# A minibinder at the helical face of a cofactor biosynthesis domain

A serine stands out on this site: a small polar residue at the end of a helix, between a valine and an alanine, where a binder can either form a hydrogen bond or pack. It belongs to our target, a bacterial dinitrogenase iron-molybdenum cofactor biosynthesis domain-containing protein.

Target sequence: MKIAVSSSGETIDHPVDIRFGRAPYFIIVDGDEVEVIKNENIHGAGGVGITTAQMIAEKNVEVVISGNFGPKAFNVLSSAGIKMYSTSGETVSEALESFKKGELKQIDDIYKAPRRFGKGMRGL

Starting minibinder, 77 residues: QSEEEEEREIFRHLLRLMLPEEGEDGELVELSEAEVERQAEIIPMEQFLRDFSTLSRLVRRNRRRERRRRGEEGEEQ

Computed backbone of the complex, before any changes:
Amino acid sequence: MKIAVSSSGETIDHPVDIRFGRAPYFIIVDGDEVEVIKNENIHGAGGVGITTAQMIAEKNVEVVISGNFGPKAFNVLSSAGIKMYSTSGETVSEALESFKKGELKQIDDIYKAPRRFGKGMRGL
Amino acid sequence: QSEEEEEREIFRHLLRLMLPEEGEDGELVELSEAEVERQAEIIPMEQFLRDFSTLSRLVRRNRRRERRRRGEEGEEQ
């Protein structure tokens, strides 16, 4: 299983960067193998989340761990079948451990559009 | 379906995912079908799909998986 984690630095000891589209690095883990990718998209105008999602998809990633996904990035990754999990306050290595223990919250179609609208549950 | 028709369907699907504007609360404002048609006439399809070739391939694959799964499990919900 290939897992991508948005990272503030080049090692698994760095904090997770909670901004999916603008994180300076991604750390790709596949079993015991670790690959670090510099995110060249952080300086792009508009569409940063979508461009970053394409970069991640090119690595055949099945899971992304980050903090905040913009709505466009969420829609694109979800439509591509890539699962998303959120964390905060952890290093990359800590987030990976939490994921393996099933402790991270999956960001899925929480707003799964009601099939016919009638979603009073989200009150706020 | 012809490959050309499928490619056009994927193009329009991606437009629905990528073009909506984000509102003040982070929600996307869905495009109407008329707006999707209008944008599909303006945006060059071949260059768009080339620029997002990996995403378009994955989205197509996932849509096929979802349709097959729904067809096999449609009564569960």

All structures and binding outcomes here are computed, and none is measured.

The serine is target S79. At the start, binder H13 hydrogen bonds to it, while L17 and M18, also in the binder's first helix, pack against target N75, V76 and I50. The binder's fourth helix lays T54, L55, L58, V59 and N62 across a surface running from target Q54 and A57 to A80. Each variant is compared with the current lead, initially this starting design, and all replacements are in the binder.

## The fourth helix and the neighboring strands

The first variant combines F to M at position 52, V to L at 59 and N to D at 62, and its predicted binding strength shrinks. In the lead, loop residue F52 rests on target Q54, V59 covers target S79 and A80, and N62 hydrogen bonds to the S79 backbone. Aspartate lacks asparagine's amide donor, which may matter, but the variant has no reliable pose to check.

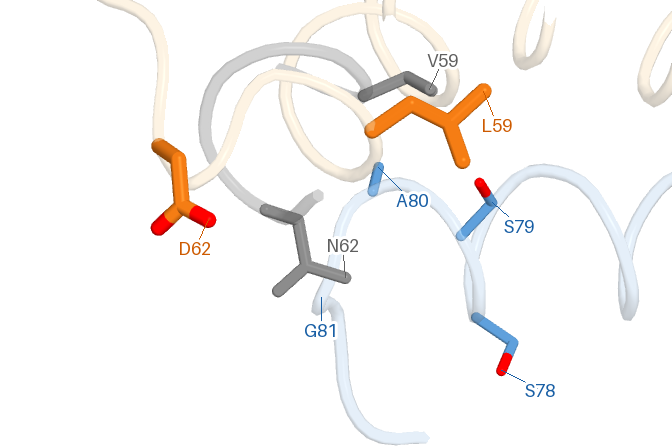
N to D at 62 and V to L at 59 near target S79, A80 and G81, with old side chains gray, new ones orange and target residues blue. Each close-up shows one of several predicted models, with close polar atoms joined by dashes; a bond that most other predictions lack is treated as absent in the text.

When L to F at position 28 and N to Y at 62 enter the current lead, predicted binding declines. L28, in the second strand, had packed against target P71 and K72. Either ring could crowd its site, though without a dependable pose we cannot tell which.

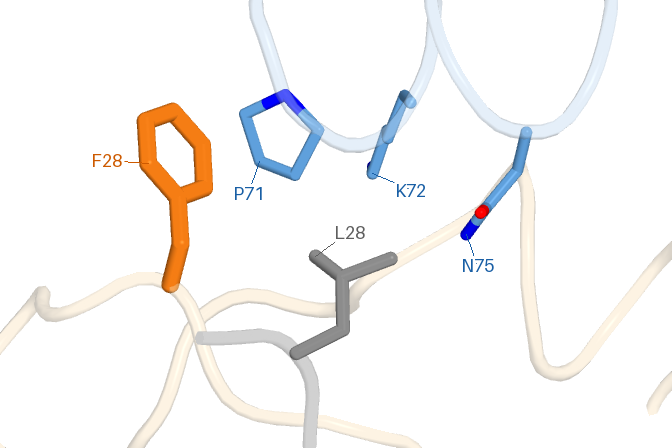
L to F at 28 beside target P71, K72 and N75.

Bottom line on E to R at positions 27 and 41: improved predicted binding, and this variant becomes the current lead. Neither position, in the second strand and second helix respectively, touches the target steadily before or after. Binder L55 gains packing on target A53 and a backbone hydrogen bond with Q54. The charge reversals may act indirectly, but their contacts do not explain the gain.

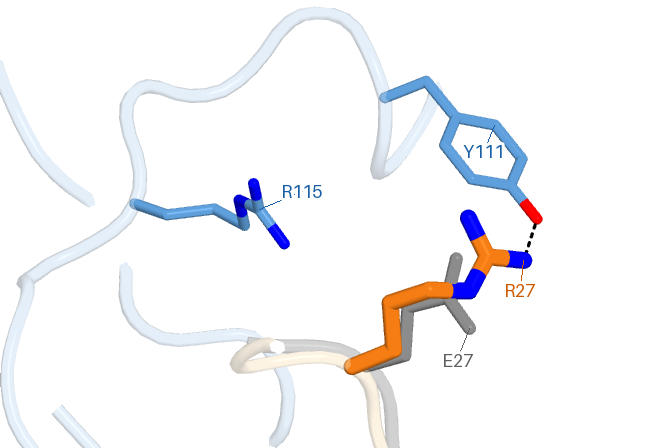
E to R at 27 with target Y111 and R115.

In silico, R to M at position 27, L to Y at 55 and L to F at 58 should together lower affinity sharply. L55 had nestled among target A53, Q54, A57 and V76, with L58 on A57 and A80. No trustworthy pose emerges. Tyrosine may be too large for so enclosed a spot, though its effect is not isolated.

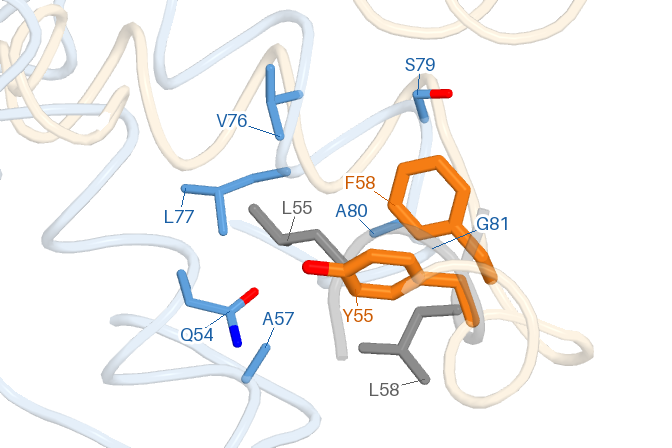
L to Y at 55 and L to F at 58 near target Q54, A57, V76 and A80.

Bearing L to F at position 55 and L to K at 58, the binder is predicted to bind far less strongly, and its placement is uncertain. Again a ring replaces the enclosed leucine, and this time a charge also replaces the leucine covering two target alanines. Either could spoil the packing.

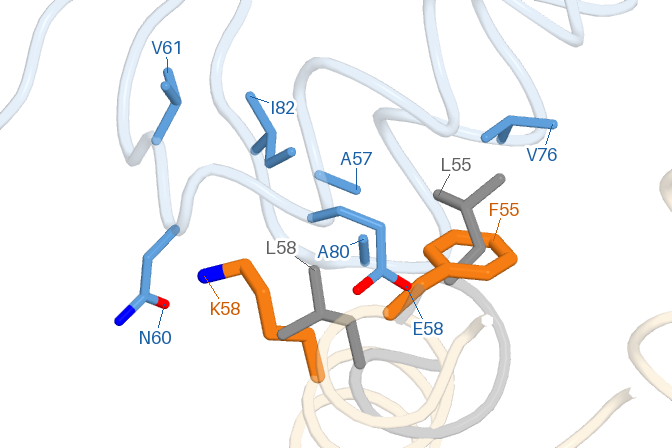
L to F at 55 and L to K at 58 near target A57, E58, V76 and A80.

For the variant with L to R at position 49, computed binding weakens. This third-helix position has no steady target contact as either residue, and binder H13 even gains packing on target S79. The contacts leave the loss unexplained; perhaps the leucine supports the binder's own fold.

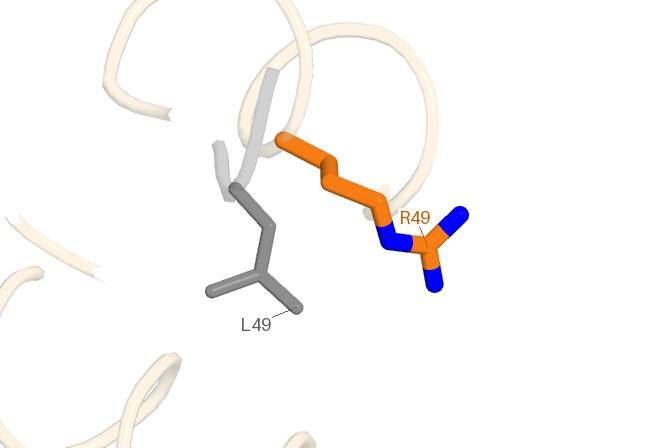
L to R at 49, with no target residue close enough to draw.

With E to A at position 22 and L to Q at 58, modelled binding declines steeply and no clear pose remains. E22, in the first strand, has no steady contact in the current lead. Suspicion therefore falls on putting a polar amide against target A57 and A80, whose methyl groups cannot hydrogen bond.

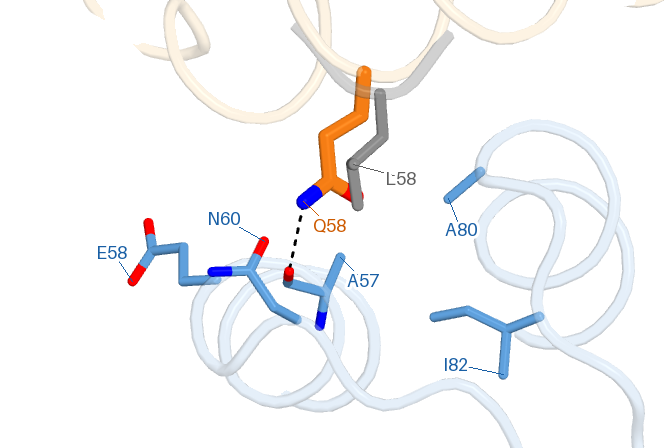
L to Q at 58 near target A57, A80 and I82.

## The first helix and the surface around target V76

The bottom line on L to E at position 17, R to H at 27 and V to A at 59 is much poorer predicted binding. L17 had packed on target N75 and V76, and V59 on S79 and A80. Burying a carboxylate and shortening a packing side chain are both plausible costs, but the model cannot place this variant with confidence.

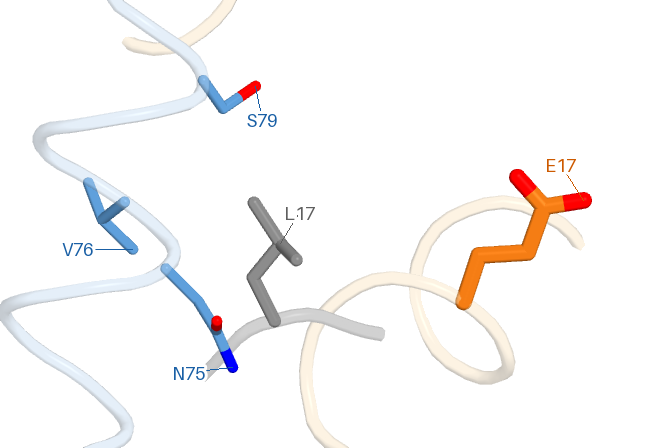
L to E at 17 beside target N75, V76 and S79.

In silico, H to F at position 13, M to F at 18 and P to A at 20 should raise affinity greatly, and all three pass into the current lead. Position 13 trades its hydrogen bond to target S79 for packing on that residue. F18 keeps the contact with target I50 and reaches G47, where the absence of a side chain can let a flat ring lie close. Both F18 and loop residue A20 preserve backbone hydrogen bonds with target K72.

Elsewhere, binder T54 gains a backbone hydrogen bond with target Q54, while N62 loses its packing on G81. Broader nonpolar coverage is a likely benefit, but the three replacements share the credit.

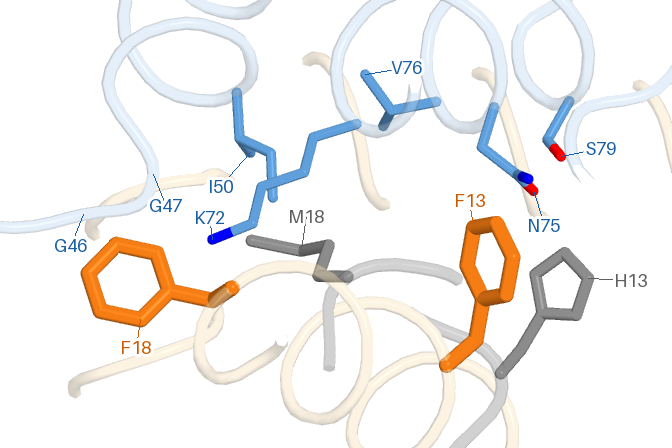
M to F at 18 and H to F at 13 against target G47, I50, K72, V76 and S79.

Carrying V to H at position 59, the binder is expected to bind much less strongly. Valine sat against target S79 and A80, whereas histidine only grazes them. This replacement comes alone, so it is good evidence that a compact nonpolar side chain suits the spot better than a polar ring.

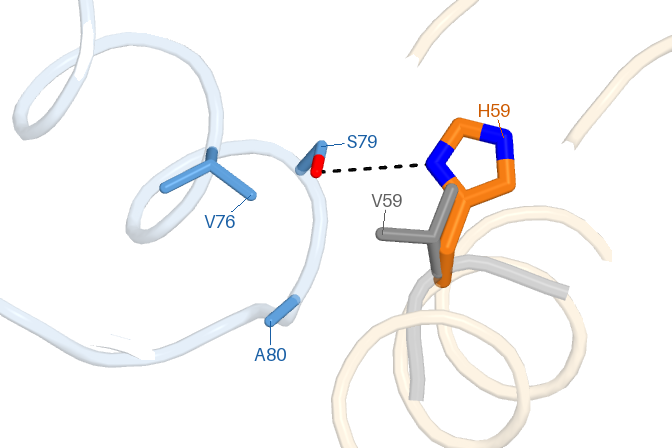
V to H at 59 beside target V76, S79 and A80.

For the variant with F to M at position 13 and L to I at 58, predicted binding strength drops sharply. The pose shifts: position 13 leaves target S79 for M121, and binder L17 loses target V76 while picking up L124. I58 touches target S79 as well as A80, but binder F52 loses target I50. The new contacts apparently do not compensate for the old.

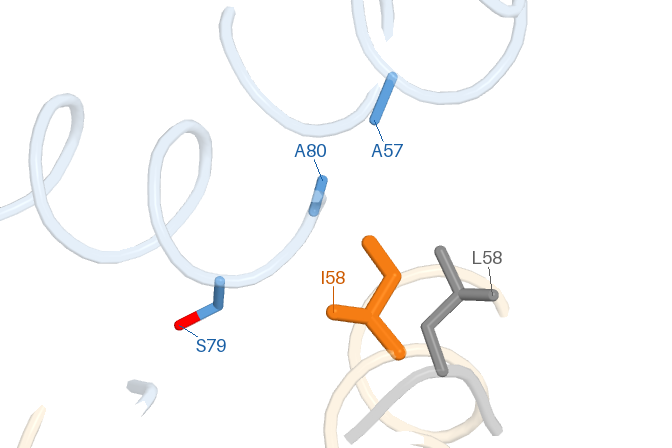
L to I at 58 near target A57, S79 and A80.

When F to L at position 18 and E to H at 24 are introduced, computed binding declines greatly. Leucine still meets target I50 but loses G47 and the backbone bond with K72, and loop position 24 gives up a faint contact with target K119. The binder shifts, and its T54 loses its hydrogen bonds with target Q54. This fits a role for the ring at 18, without isolating it.

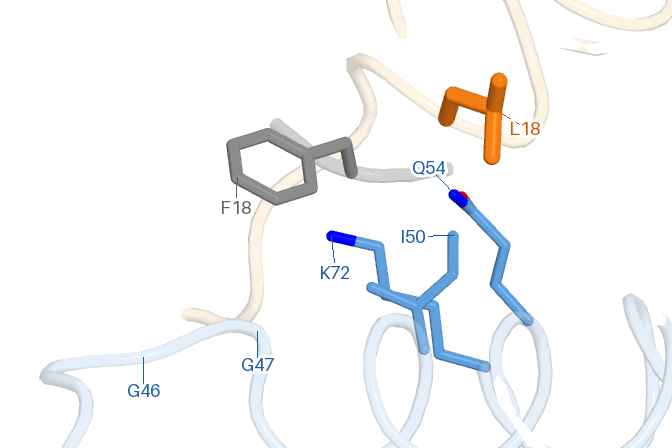
F to L at 18 near target G47, I50 and K72.

Bottom line on L to S at position 14 and V to N at 59: far poorer predicted binding, with no settled pose. L14 only brushed target I50 and V76, but it may also brace the binder's first helix. Asparagine brings a polar group to the place where valine covered target S79 and A80.

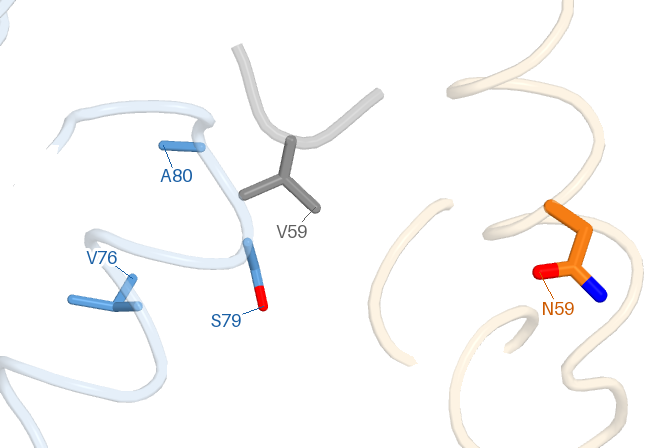
V to N at 59 beside target V76, S79 and A80.

## The loops and the edges of the interface

In silico, S to P at position 53 should lower affinity substantially. The serine, early in the fourth helix, hardly touched target Q54, yet the variant has no convincing pose. Proline restricts the backbone and lacks an amide hydrogen, so it may disturb the seating of binder T54 and L55.

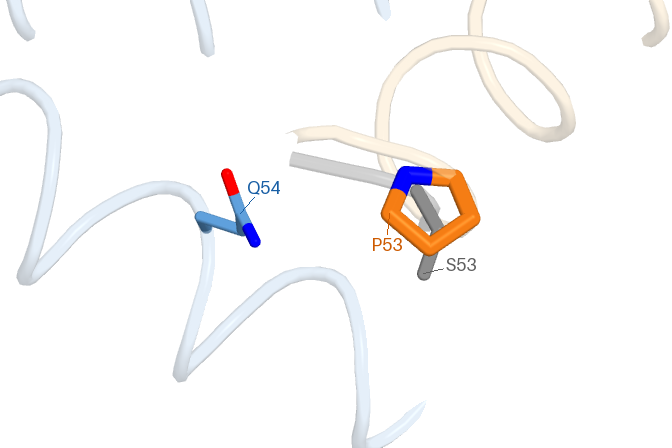
S to P at 53 near target Q54.

Bearing F to H at position 13 and D to G at 25, the binder is predicted to bind far more weakly. Histidine recovers its hydrogen bond to target S79, while loop position 25 loses light contacts with target R115 and K119. Binder F18 and F52 also lose target G47 and I50, respectively. The restored bond is evidently not enough, although the flexible glycine could contribute to the loss.

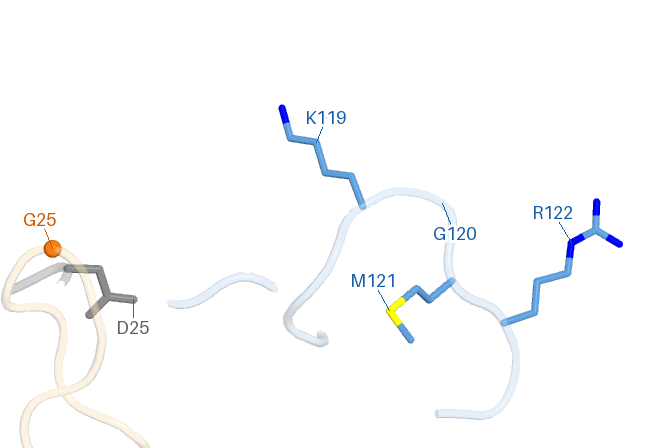
D to G at 25 near target K119, G120, M121 and R122.

For the variant with Q to P at position 1, I to F at 10 and Q to D at 47, expected binding strength falls steeply. These positions, at the N terminus and in the first and third helices, have no steady target contacts before or after. Still, the pose moves, and binder L17 and E22 lose target V76 and P71. An effect through the binder's own shape is possible, but the cause is unclear.

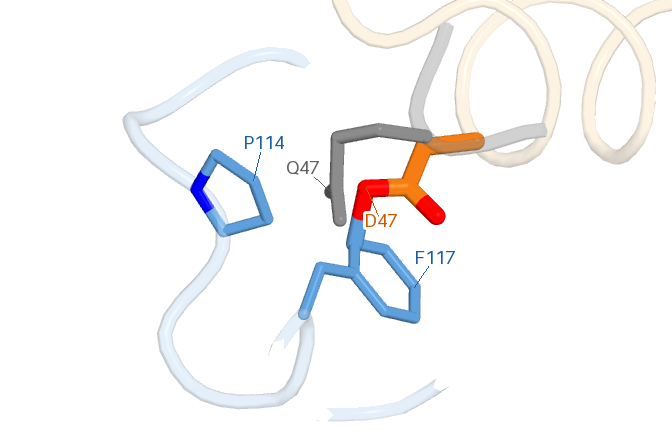
Q to D at 47 with target P114 and F117.

When D to P at position 51 is introduced, predicted binding improves, and the variant becomes the current lead. Both residues barely reach target Q54, but binder F52 now packs on target T51, and F13 adds V76. Unlike position 53, this one lies in the loop before the fourth helix, where proline may hold the backbone in a useful shape.

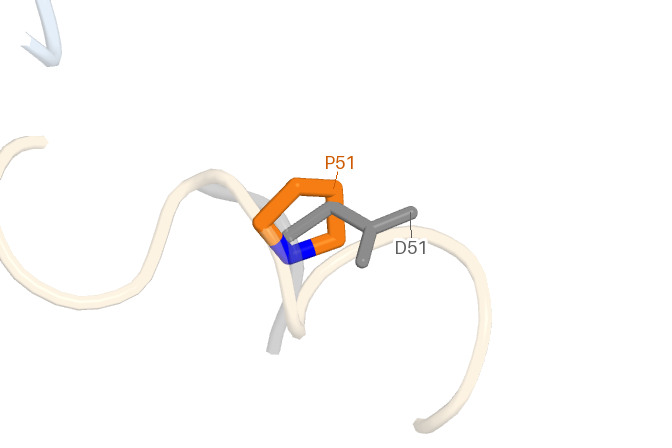
D to P at 51, with no target residue near enough to show.

## The nonpolar patch from target V76 to I82

The bottom line on L to F at position 58 is essentially unchanged predicted binding, so the current lead keeps its leucine. The ring extends the contact from target A80 to A57 and I82, showing that more contact need not mean a better design. It also suggests that F58 was not the main problem when it accompanied Y55, although the lead has since changed.

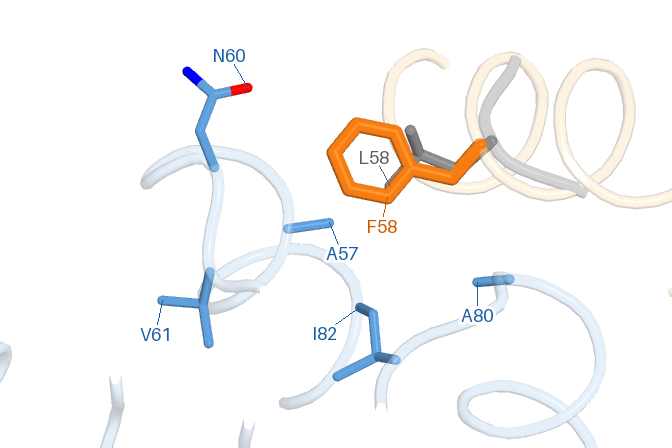
L to F at 58 near target A57, A80 and I82.

In silico, L to W at position 17, E to I at 22 and V to H at 59 should lower affinity markedly. L17 had packed against target I50, N75 and V76, E22 against P71, and V59 against S79 and A80. No reliable pose remains. H59 was already costly alone, so the result says little about the other two replacements.

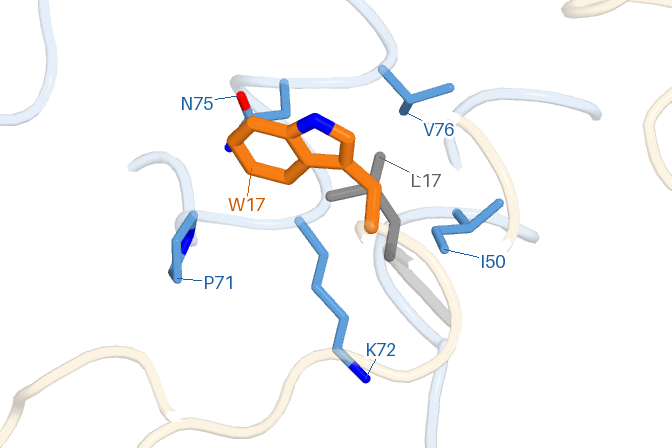
L to W at 17 near target I50, K72, N75 and V76.

## What this target wants from a binder

The best design is the variant that introduced P51. It also carries F13, F18, A20, R27 and R41, and is predicted to bind far better than the start, with a confidently modelled interface.

Final sequence: QSEEEEEREIFRFLLRLFLAEEGEDGRLVELSEAEVERQARIIPMEQFLRPFSTLSRLVRRNRRRERRRRGEEGEEQ

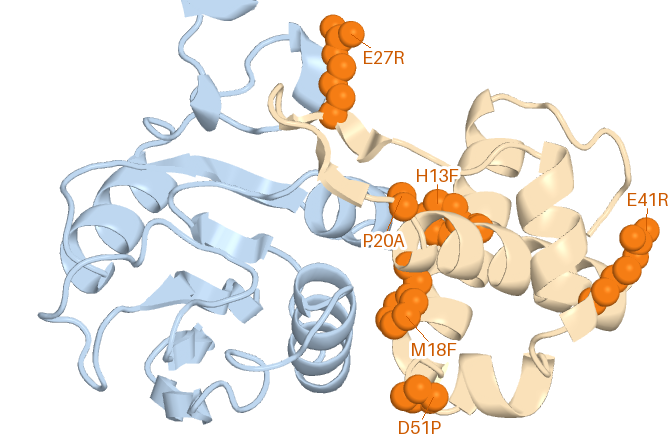
The whole final complex, with the target pale blue, the binder pale orange and side chains that differ from the start as orange spheres.

The predictions favor nonpolar coverage from two binder helices. In the first, F13 covers target V76 and S79, L17 meets I50, N75 and V76, and F18 lies on G47 and I50. In the fourth, they favor keeping L55 among target A53, Q54 and V76, leucine or phenylalanine at 58 over A80, and compact V59 against S79 and A80. Proline is favored at loop position 51, beside F52, which packs on target I50 and T51.

Hydrogen bonds frame this patch: binder F18 and A20 make backbone bonds with target K72, binder T54 and L55 bond with Q54, and N62 bonds to the S79 backbone. At the rim, binder E22 and L28 rest on target P71, and R27 on Y111.

The clearest things to avoid, according to the predictions, are histidine at 59, proline at 53 and arginine at 49. Variants with several replacements also argue, less firmly, against rings at 55, polar or charged residues at 17, 58 and 59, and giving up the phenylalanines at 13 and 18.